# Tuning a nanobody against a plasmid stabilisation system protein

Target, a plasmid stabilisation system protein from Methylomusa anaerophila: MVRYKLLIRKGALRQLESIVDYIAQDRPQVAQLQADKILDTIQLLDEFPFMGPITRDPKLAKKNYRVLPVEEYLVLYLINEDEDTVIVERILSAKQYSYYL

Starting nanobody: QVQLVESGGGLVQAGGSLRLSCAASRRLSPDDFMAWFRQAPGKEREFVAKIIISFGYPTYGDSVKGRFTISRDNAEYLVYLQMDSLKPEDTAVYYCAASNDDAWLNPDGGFDYWGQGTQVTVSS

Modelled complex:
């Protein structure tokens, strides 16, 4: 079985930081658990890179963007099969971006 | 530019514990990665553990899971490697590494800065 390399764009990490900061204003322990769950789920993409379906947004679907829902959030990513690499491009609120699912 | 200095290495008996420290010359960015690697004589460098600084999120190599713990301090200038249940096969030079680019979660490449290393010797 091929293990994929996992790259997280700095922009995606900053989006996750914004999510965590928002939750932590009232519930700091919940914020940490949410970050851990999102990152743990991203880690699964090294063995299961195709587990997220192609996004339902037509423009991004043409570029083979995949979406991986994690509770109230989603992870938008690409697969470079030539380099065996998963690239996490964005981490977004599922409420605001439910159209991608 | 970041300079990294490891400390805390030494001689310890099998089953013992040791804590390594890595000091960075400047405050690390919240989205930086810090990692520990090790290299025994005649072997390739092996990934030990890494941490995403902003989240305190750790990742471990299979050979050390459950025995080693990576962590950071509140000031974000220090990263620690707590090594418990040490075995003779843990004997190696341990290196601290840091990255300030896009974050690789699972290959051990992509670290821009490396320390000089600290020797850990585990006697049987």
């Amino acid at each position: 079985m091929v293990r994929y390399k996992l790259l997280i764009r700095k922009g995606a990490l900053r989006q996750l930081e914004s999510i965590v900061d928002y939750i932590a204003q009232d519930r700091p322990q919940v914020a940490q658990l949410q970050a851990d769950k999102i990152l743990d789920t991203i880690q699964l993409l090294d063995e299961f890179p195709f587990m997220g379906p192609i996004t339902r947004d037509p423009k991004l679907a043409k570029k083979n963007y995949r979406v991986l829902p994690v509770e109230e959030y989603l992870v938008l990513y690409l697969i470079n099969e030539d380099e065996d690499t998963v690239i996490v491009e964005r981490i977004l609120s599922a409420k605001q971006y439910s159209y991608y699912l | 530019q970041v300079q990294l200095v490891e400390s805390g290495g030494g001689l310890v008996q099998a089953g013992g514990s040791l804590r390594l420290s890595c000091a960075a010359s400047r405050r690390l960015s919240p989205d930086d990665f810090m990692a520990w690697f090790r290299q025994a004589p005649g072997k390739e460098r092996e990934f030990v553990a890494k941490i995403i600084i902003s989240f305190g999120y750790p990742t471990y190599g299979d050979s050390v899971k459950g025995r080693f713990t990576i962590s950071r301090d509140n000031a974000e200038y220090l990263v620690y490697l707590q090594m418990d249940s040490l075995k003779p096969e843990d004997t190696a030079v341990y290196y601290c590494a840091a990255s300030n680019d896009d974050a690789w979660l699972n290959p051990d490449g992509g670290f821009d800065y490396w320390g000089q290393g600290t020797q850990v010797t585990v006697s049987s």

The site combines a target strand, around Lys5 to Ile8, with helices carrying Leu13, Glu17, Leu39 and Asp40. The nanobody's CDR3 loop follows the strand, while CDR1 and CDR2 face the helices. Numbering is sequential along each chain.

Every structure and binding effect here is computed, not measured. Each mutant is built from and compared with the template, the best nanobody so far.

## 1. Y57K+D102F+N106M

Problem: What does Y57K+D102F+N106M, spanning CDR2 and CDR3, do?

Solution: Predicted affinity decreases sharply, and the mutant cannot be placed reliably. In the template, Tyr57 hydrogen-bonds to target Asp40, Asp102 forms a salt bridge with target Arg9, and Asn106 bonds to the target's backbone. Losing any of these could be responsible.

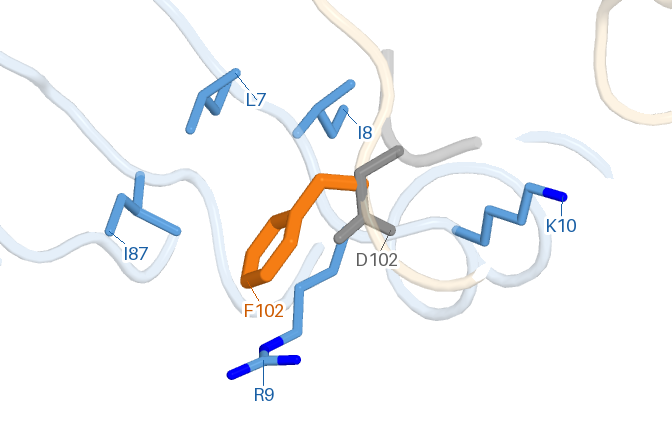
D102F near target Leu7, Arg9 and Lys10, with the old side chain gray, the new one orange and target residues blue. Throughout, dashed lines are the polar contacts of just the one model drawn; only those that persist from model to model count as bonds in the text.

## 2. L105F

Problem: How does CDR3 respond to L105F?

Solution: The mutant is a poorer predicted binder, with an uncertain pose. The template's Leu105 nestles among target Leu6, Ile8, Ile42 and Gln43. Phenylalanine is also hydrophobic, but its rigid ring may fit less well.

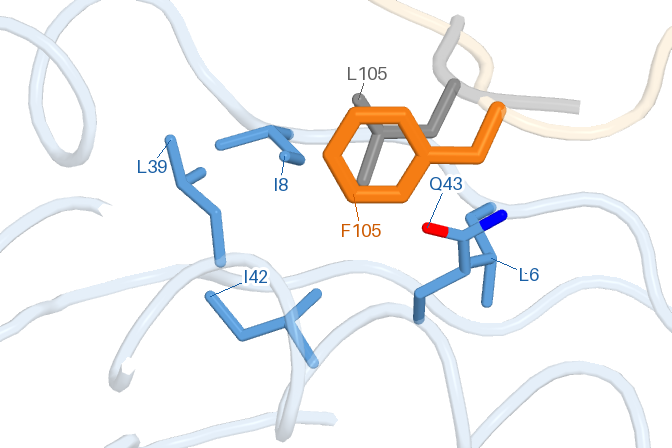
L105F among target Leu6, Ile8, Ile42 and Gln43.

## 3. D102F+N106D

Problem: What follows from D102F+N106D in CDR3?

Solution: The pair is predicted to be very harmful, and again no dependable pose emerges. Phenylalanine cannot pair with target Arg9, and aspartate lacks the amide that lets the nanobody's Asn106 donate hydrogen bonds. Neither effect is isolated.

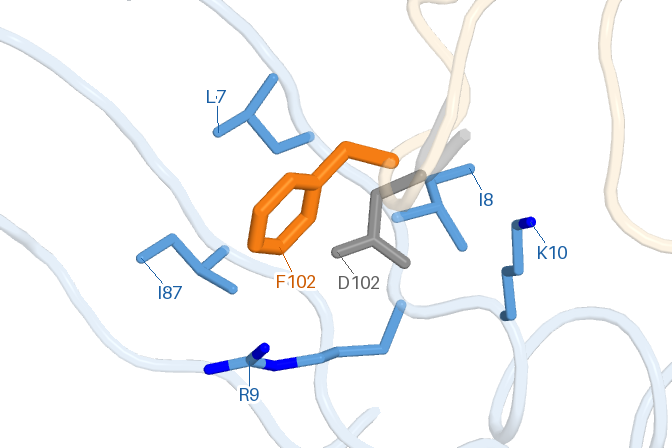
D102F beside target Leu7, Arg9 and Lys10.

## 4. F55L

Problem: What happens with F55L in CDR2?

Solution: Predicted affinity increases, making this the template. Leu55 gives up the ring's contact with target Leu39 but still rests on target Leu16 and Glu17 and keeps its backbone bond to target Gln32. The nanobody's Ser54 now hydrogen-bonds to that glutamate, so a smaller side chain may let the loop settle.

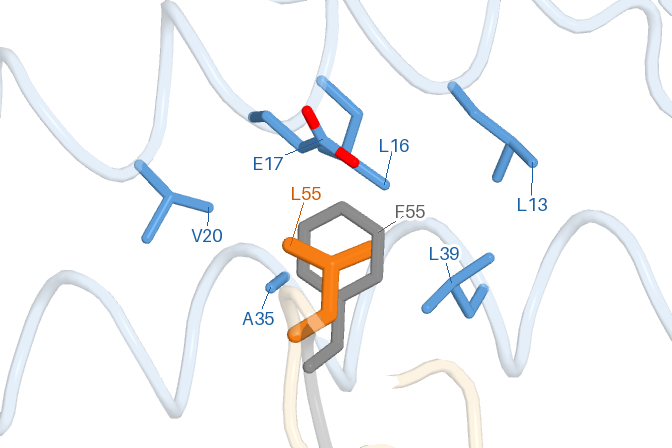
F55L near target Leu16, Glu17 and Leu39.

## 5. D31T

Problem: How does D31T in CDR1 fare?

Solution: It yields a better predicted binder and is kept. Asp31 lay against target Lys10 and Leu13 and formed a salt bridge with target Arg14, whereas Thr31 makes no lasting contact here. The nanobody's Asp32 takes over those partners, perhaps from a more favorable position.

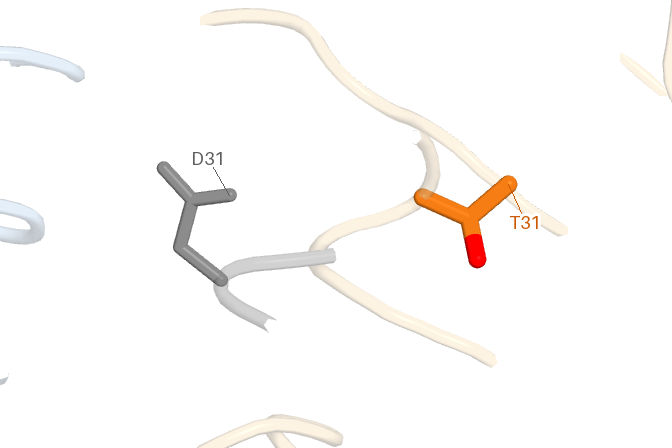
D31T, with the old nanobody laid onto the new pose.

## 6. Y57R+N100W+N106F

Problem: Where does Y57R+N100W+N106F lead?

Solution: Predicted affinity decreases. Arg57 forms salt bridges with target Asp36 and Asp40, Trp100 keeps the backbone bond to target Lys10, and Phe106 lies against target Arg3, Tyr4 and Leu6. However, the nanobody's Asp32 loses target Arg14, and its Ile52 leaves target Leu39. Attractive new contacts need not improve the whole.

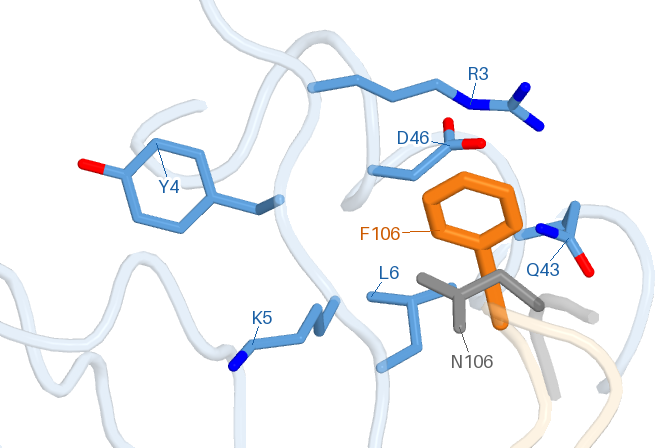
N106F beside target Arg3, Tyr4 and Leu6.

## 7. L55V

Problem: What does L55V bring to CDR2?

Solution: This mutation is predicted to be harmful. Leu55 has been touching target Leu16, Glu17 and Val20, and valine reaches only Leu16. The nanobody's Ser54 also loses its bond to target Glu17. Valine is probably too short for this patch.

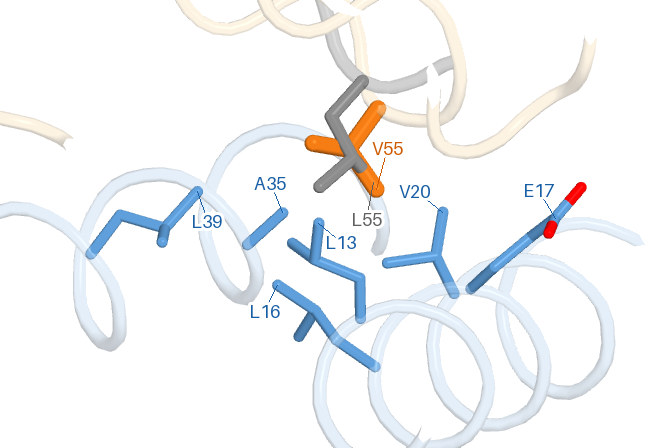
L55V near target Leu16, Glu17 and Val20.

## 8. N100W

Problem: What does N100W do alone in CDR3?

Solution: The result is a poorer predicted binder. Asn100's backbone bond to target Lys10 disappears, as does the salt bridge from the nanobody's Asp32 to that lysine. Tryptophan finds no stable partner, so its bulk may simply disturb the loops.

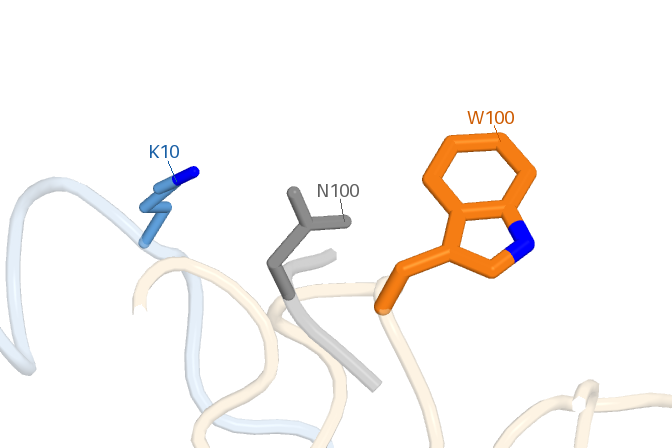
N100W beside target Lys10.

## 9. L105F

Problem: How does L105F behave on the present template?

Solution: Predicted affinity decreases again. This time the ring can be placed: it keeps leucine's contacts and also touches target Leu39 and Gln43, while the nanobody's Asp32 loses target Arg14. The contacts give no clear explanation, though both attempts suggest that leucine fits better.

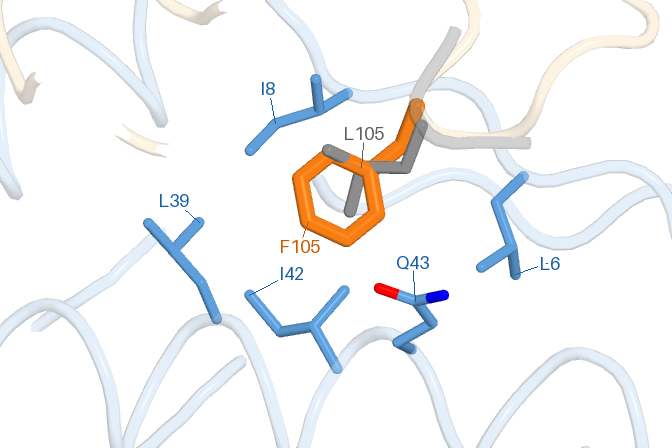
L105F among target Leu6, Ile8, Leu39 and Ile42.

## 10. P30G+A103G+G109E

Problem: What comes of P30G+A103G+G109E, across CDR1 and CDR3?

Solution: The combination is predicted to be helpful and becomes the template. Gly103 preserves alanine's backbone bond to target Ile8. Previously out of contact, position 30 now grazes target Lys10 and Arg14, and position 109 target Lys5. The nanobody's Phe33 gains target Leu13 as its Asp32 loses target Lys10. Added flexibility may help, but no mutation can be singled out.

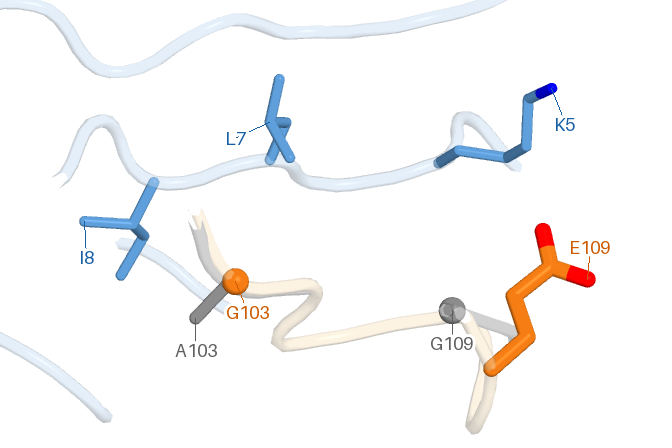
A103G and G109E near target Lys5, Leu7 and Ile8.

## 11. Y57I

Problem: What is the effect of Y57I in CDR2?

Solution: This is a much poorer predicted binder. Isoleucine still touches target Leu39 but loses tyrosine's contact with target Asp36 and hydrogen bond to target Asp40. The pose shifts, breaking backbone bonds from the nanobody's Leu55 and Asn100. A purely hydrophobic side chain seems ill suited beside these aspartates.

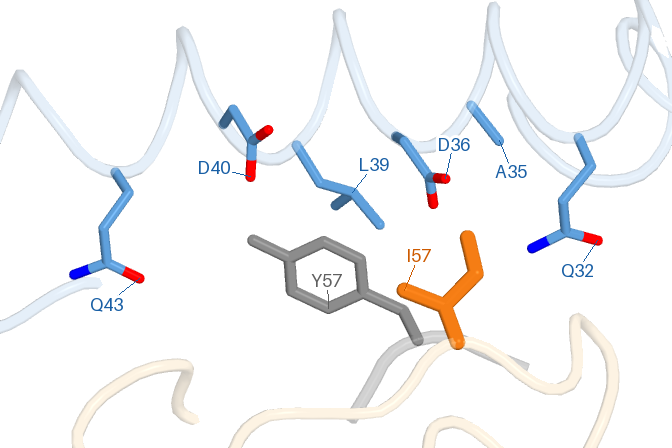
Y57I near target Asp36, Leu39 and Asp40.

## 12. G30E+Y57F

Problem: How does G30E+Y57F compare?

Solution: Predicted affinity decreases greatly. Glu30 loses glycine's faint contacts with target Lys10 and Arg14, despite its complementary charge. Phe57 rests against target Leu39 and Asp40 but has no hydroxyl to bond with. That echoes Y57I, although G30E may share the blame.

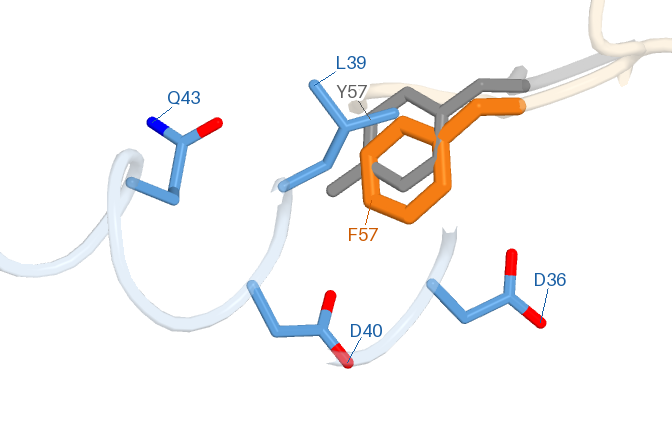
Y57F near target Asp36, Leu39 and Asp40.

## 13. Y57N+F111Y

Problem: What results from Y57N+F111Y, in CDR2 and CDR3?

Solution: The mutant is a better predicted binder, and both mutations carry forward. Asn57 retains tyrosine's contact with target Leu39 and hydrogen bond to target Asp40, and also bonds to target Asp36. This may outweigh the backbone bonds lost at the nanobody's Asn100 and Asn106. Position 111 stays off the target, though an indirect contribution is possible.

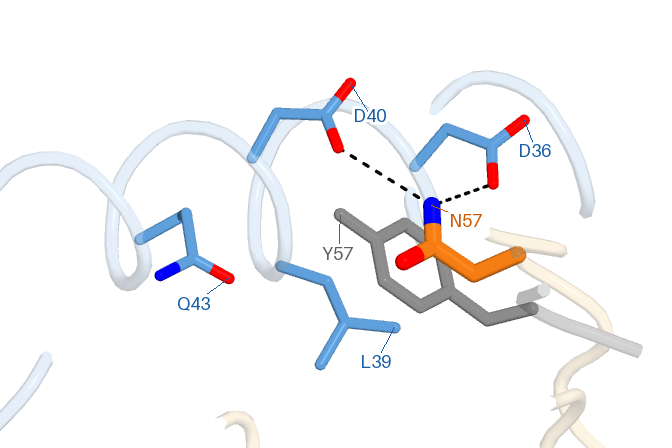
Y57N near target Asp36, Leu39 and Asp40.

## 14. S54G+N100S

Problem: How does the template take S54G+N100S?

Solution: Predicted affinity increases, and the pair is adopted. Gly54 gives up serine's hydrogen bond to target Glu17, while Ser100 restores the backbone bond to target Lys10, which Asn100 had only been brushing. Smaller residues may ease the loops into place, but their separate effects are unknown.

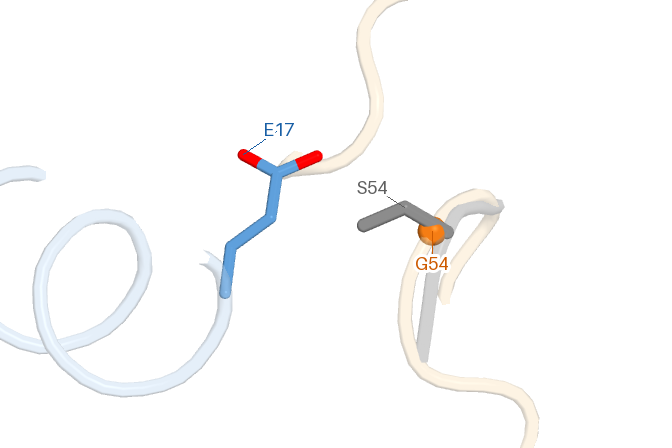
S54G beside target Glu17.

## 15. T31L+N57H+S100L

Problem: What does T31L+N57H+S100L do across the three loops?

Solution: It is predicted to be very harmful. Thr31 has come to rest on target Leu13 and Arg14, and leucine trades the arginine for target Ile8. His57 still bonds to target Asp36 and Asp40. Leu100 loses the bond to target Lys10, and the nanobody's Asp102 no longer nestles against target Leu7 and Arg9. Bulk at position 100 is a suspect, as with N100W.

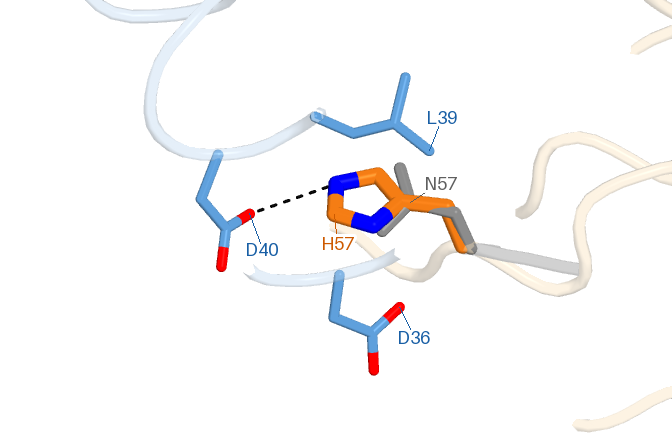
N57H near target Asp36, Leu39 and Asp40.

## 16. T31I+L55I+D101Y

Problem: How does T31I+L55I+D101Y turn out?

Solution: A far poorer predicted binder results. Ile31 loses threonine's contacts, Ile55 exchanges target Val20 for target Leu13, and Tyr101, like the aspartate it replaces, only skims target Lys10. Isoleucine branches near the backbone, as valine does, which may suit position 55 badly, but the cause remains unresolved.

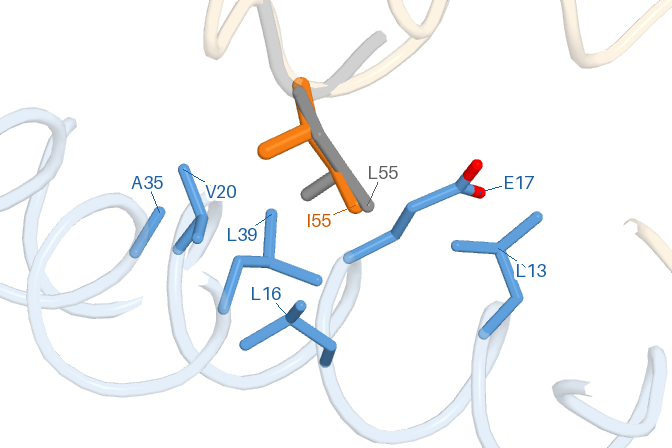
L55I near target Leu13, Leu16, Glu17 and Val20.

## 17. F33N+D101A

Problem: What happens with F33N+D101A, in CDR1 and CDR3?

Solution: Predicted affinity decreases steeply. Asn33 loses phenylalanine's hydrophobic contact with target Leu13. Ala101 gains a backbone bond to target Lys10 while the nanobody's Ser100 loses its own. Removing either the ring or the negative charge near that lysine could explain the drop.

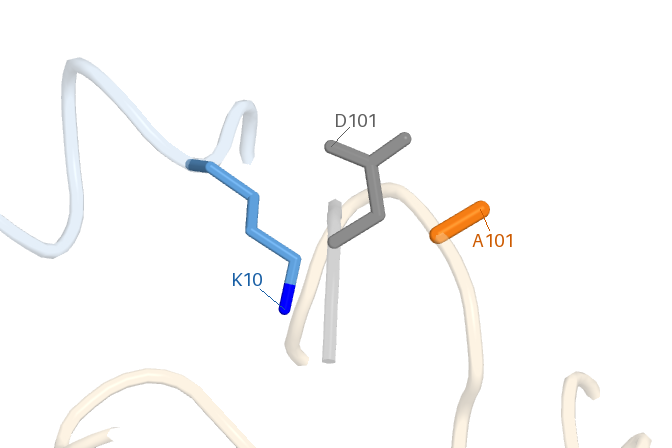
D101A beside target Lys10.

## What this target wants

The best design is mutant 14, a far better predicted binder than the start, with a confidently modelled interface. It carries P30G+D31T+S54G+F55L+Y57N+N100S+A103G+G109E+F111Y.

Final nanobody: QVQLVESGGGLVQAGGSLRLSCAASRRLSGTDFMAWFRQAPGKEREFVAKIIIGLGNPTYGDSVKGRFTISRDNAEYLVYLQMDSLKPEDTAVYYCAASSDDGWLNPDEGYDYWGQGTQVTVSS

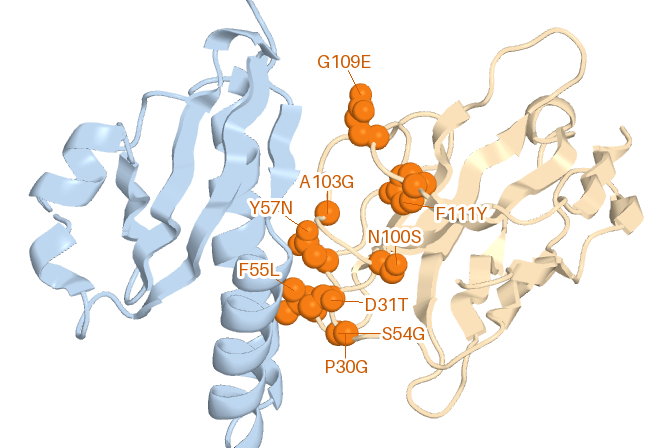
The final complex, with the target pale blue, the nanobody pale orange and side chains that differ from the start as orange spheres.

Along the target's strand, the predictions favor a CDR3 whose Gly103 and Leu105 pair backbone to backbone with target Ile8 and Leu6. Leu105 also fills a hydrophobic patch, Asp102 meets target Arg9, and Asn106 bonds to the target's backbone. Trp104, never varied, covers target Lys5, Leu6, Leu7 and Thr85. Position 100 appears to need a small residue whose backbone can reach target Lys10.

On the helices, they favor leucine at nanobody position 55, against target Leu16, Glu17 and Val20. Position 57 does best with a compact hydrogen-bond donor, asparagine, facing target Asp36 and Asp40, although bonding there did not rescue the arginine or histidine mutants. The nanobody's Thr31 and Phe33 cover target Leu13, and its Ile52 touches target Leu39.

The predictions argue against phenylalanine at nanobody position 105, tryptophan at 100, valine or phenylalanine at 55, and isoleucine at 57. Replacing the nanobody's Phe33, Asp101, Asp102 or Asn106 also looks risky, though that evidence comes only from combined mutations.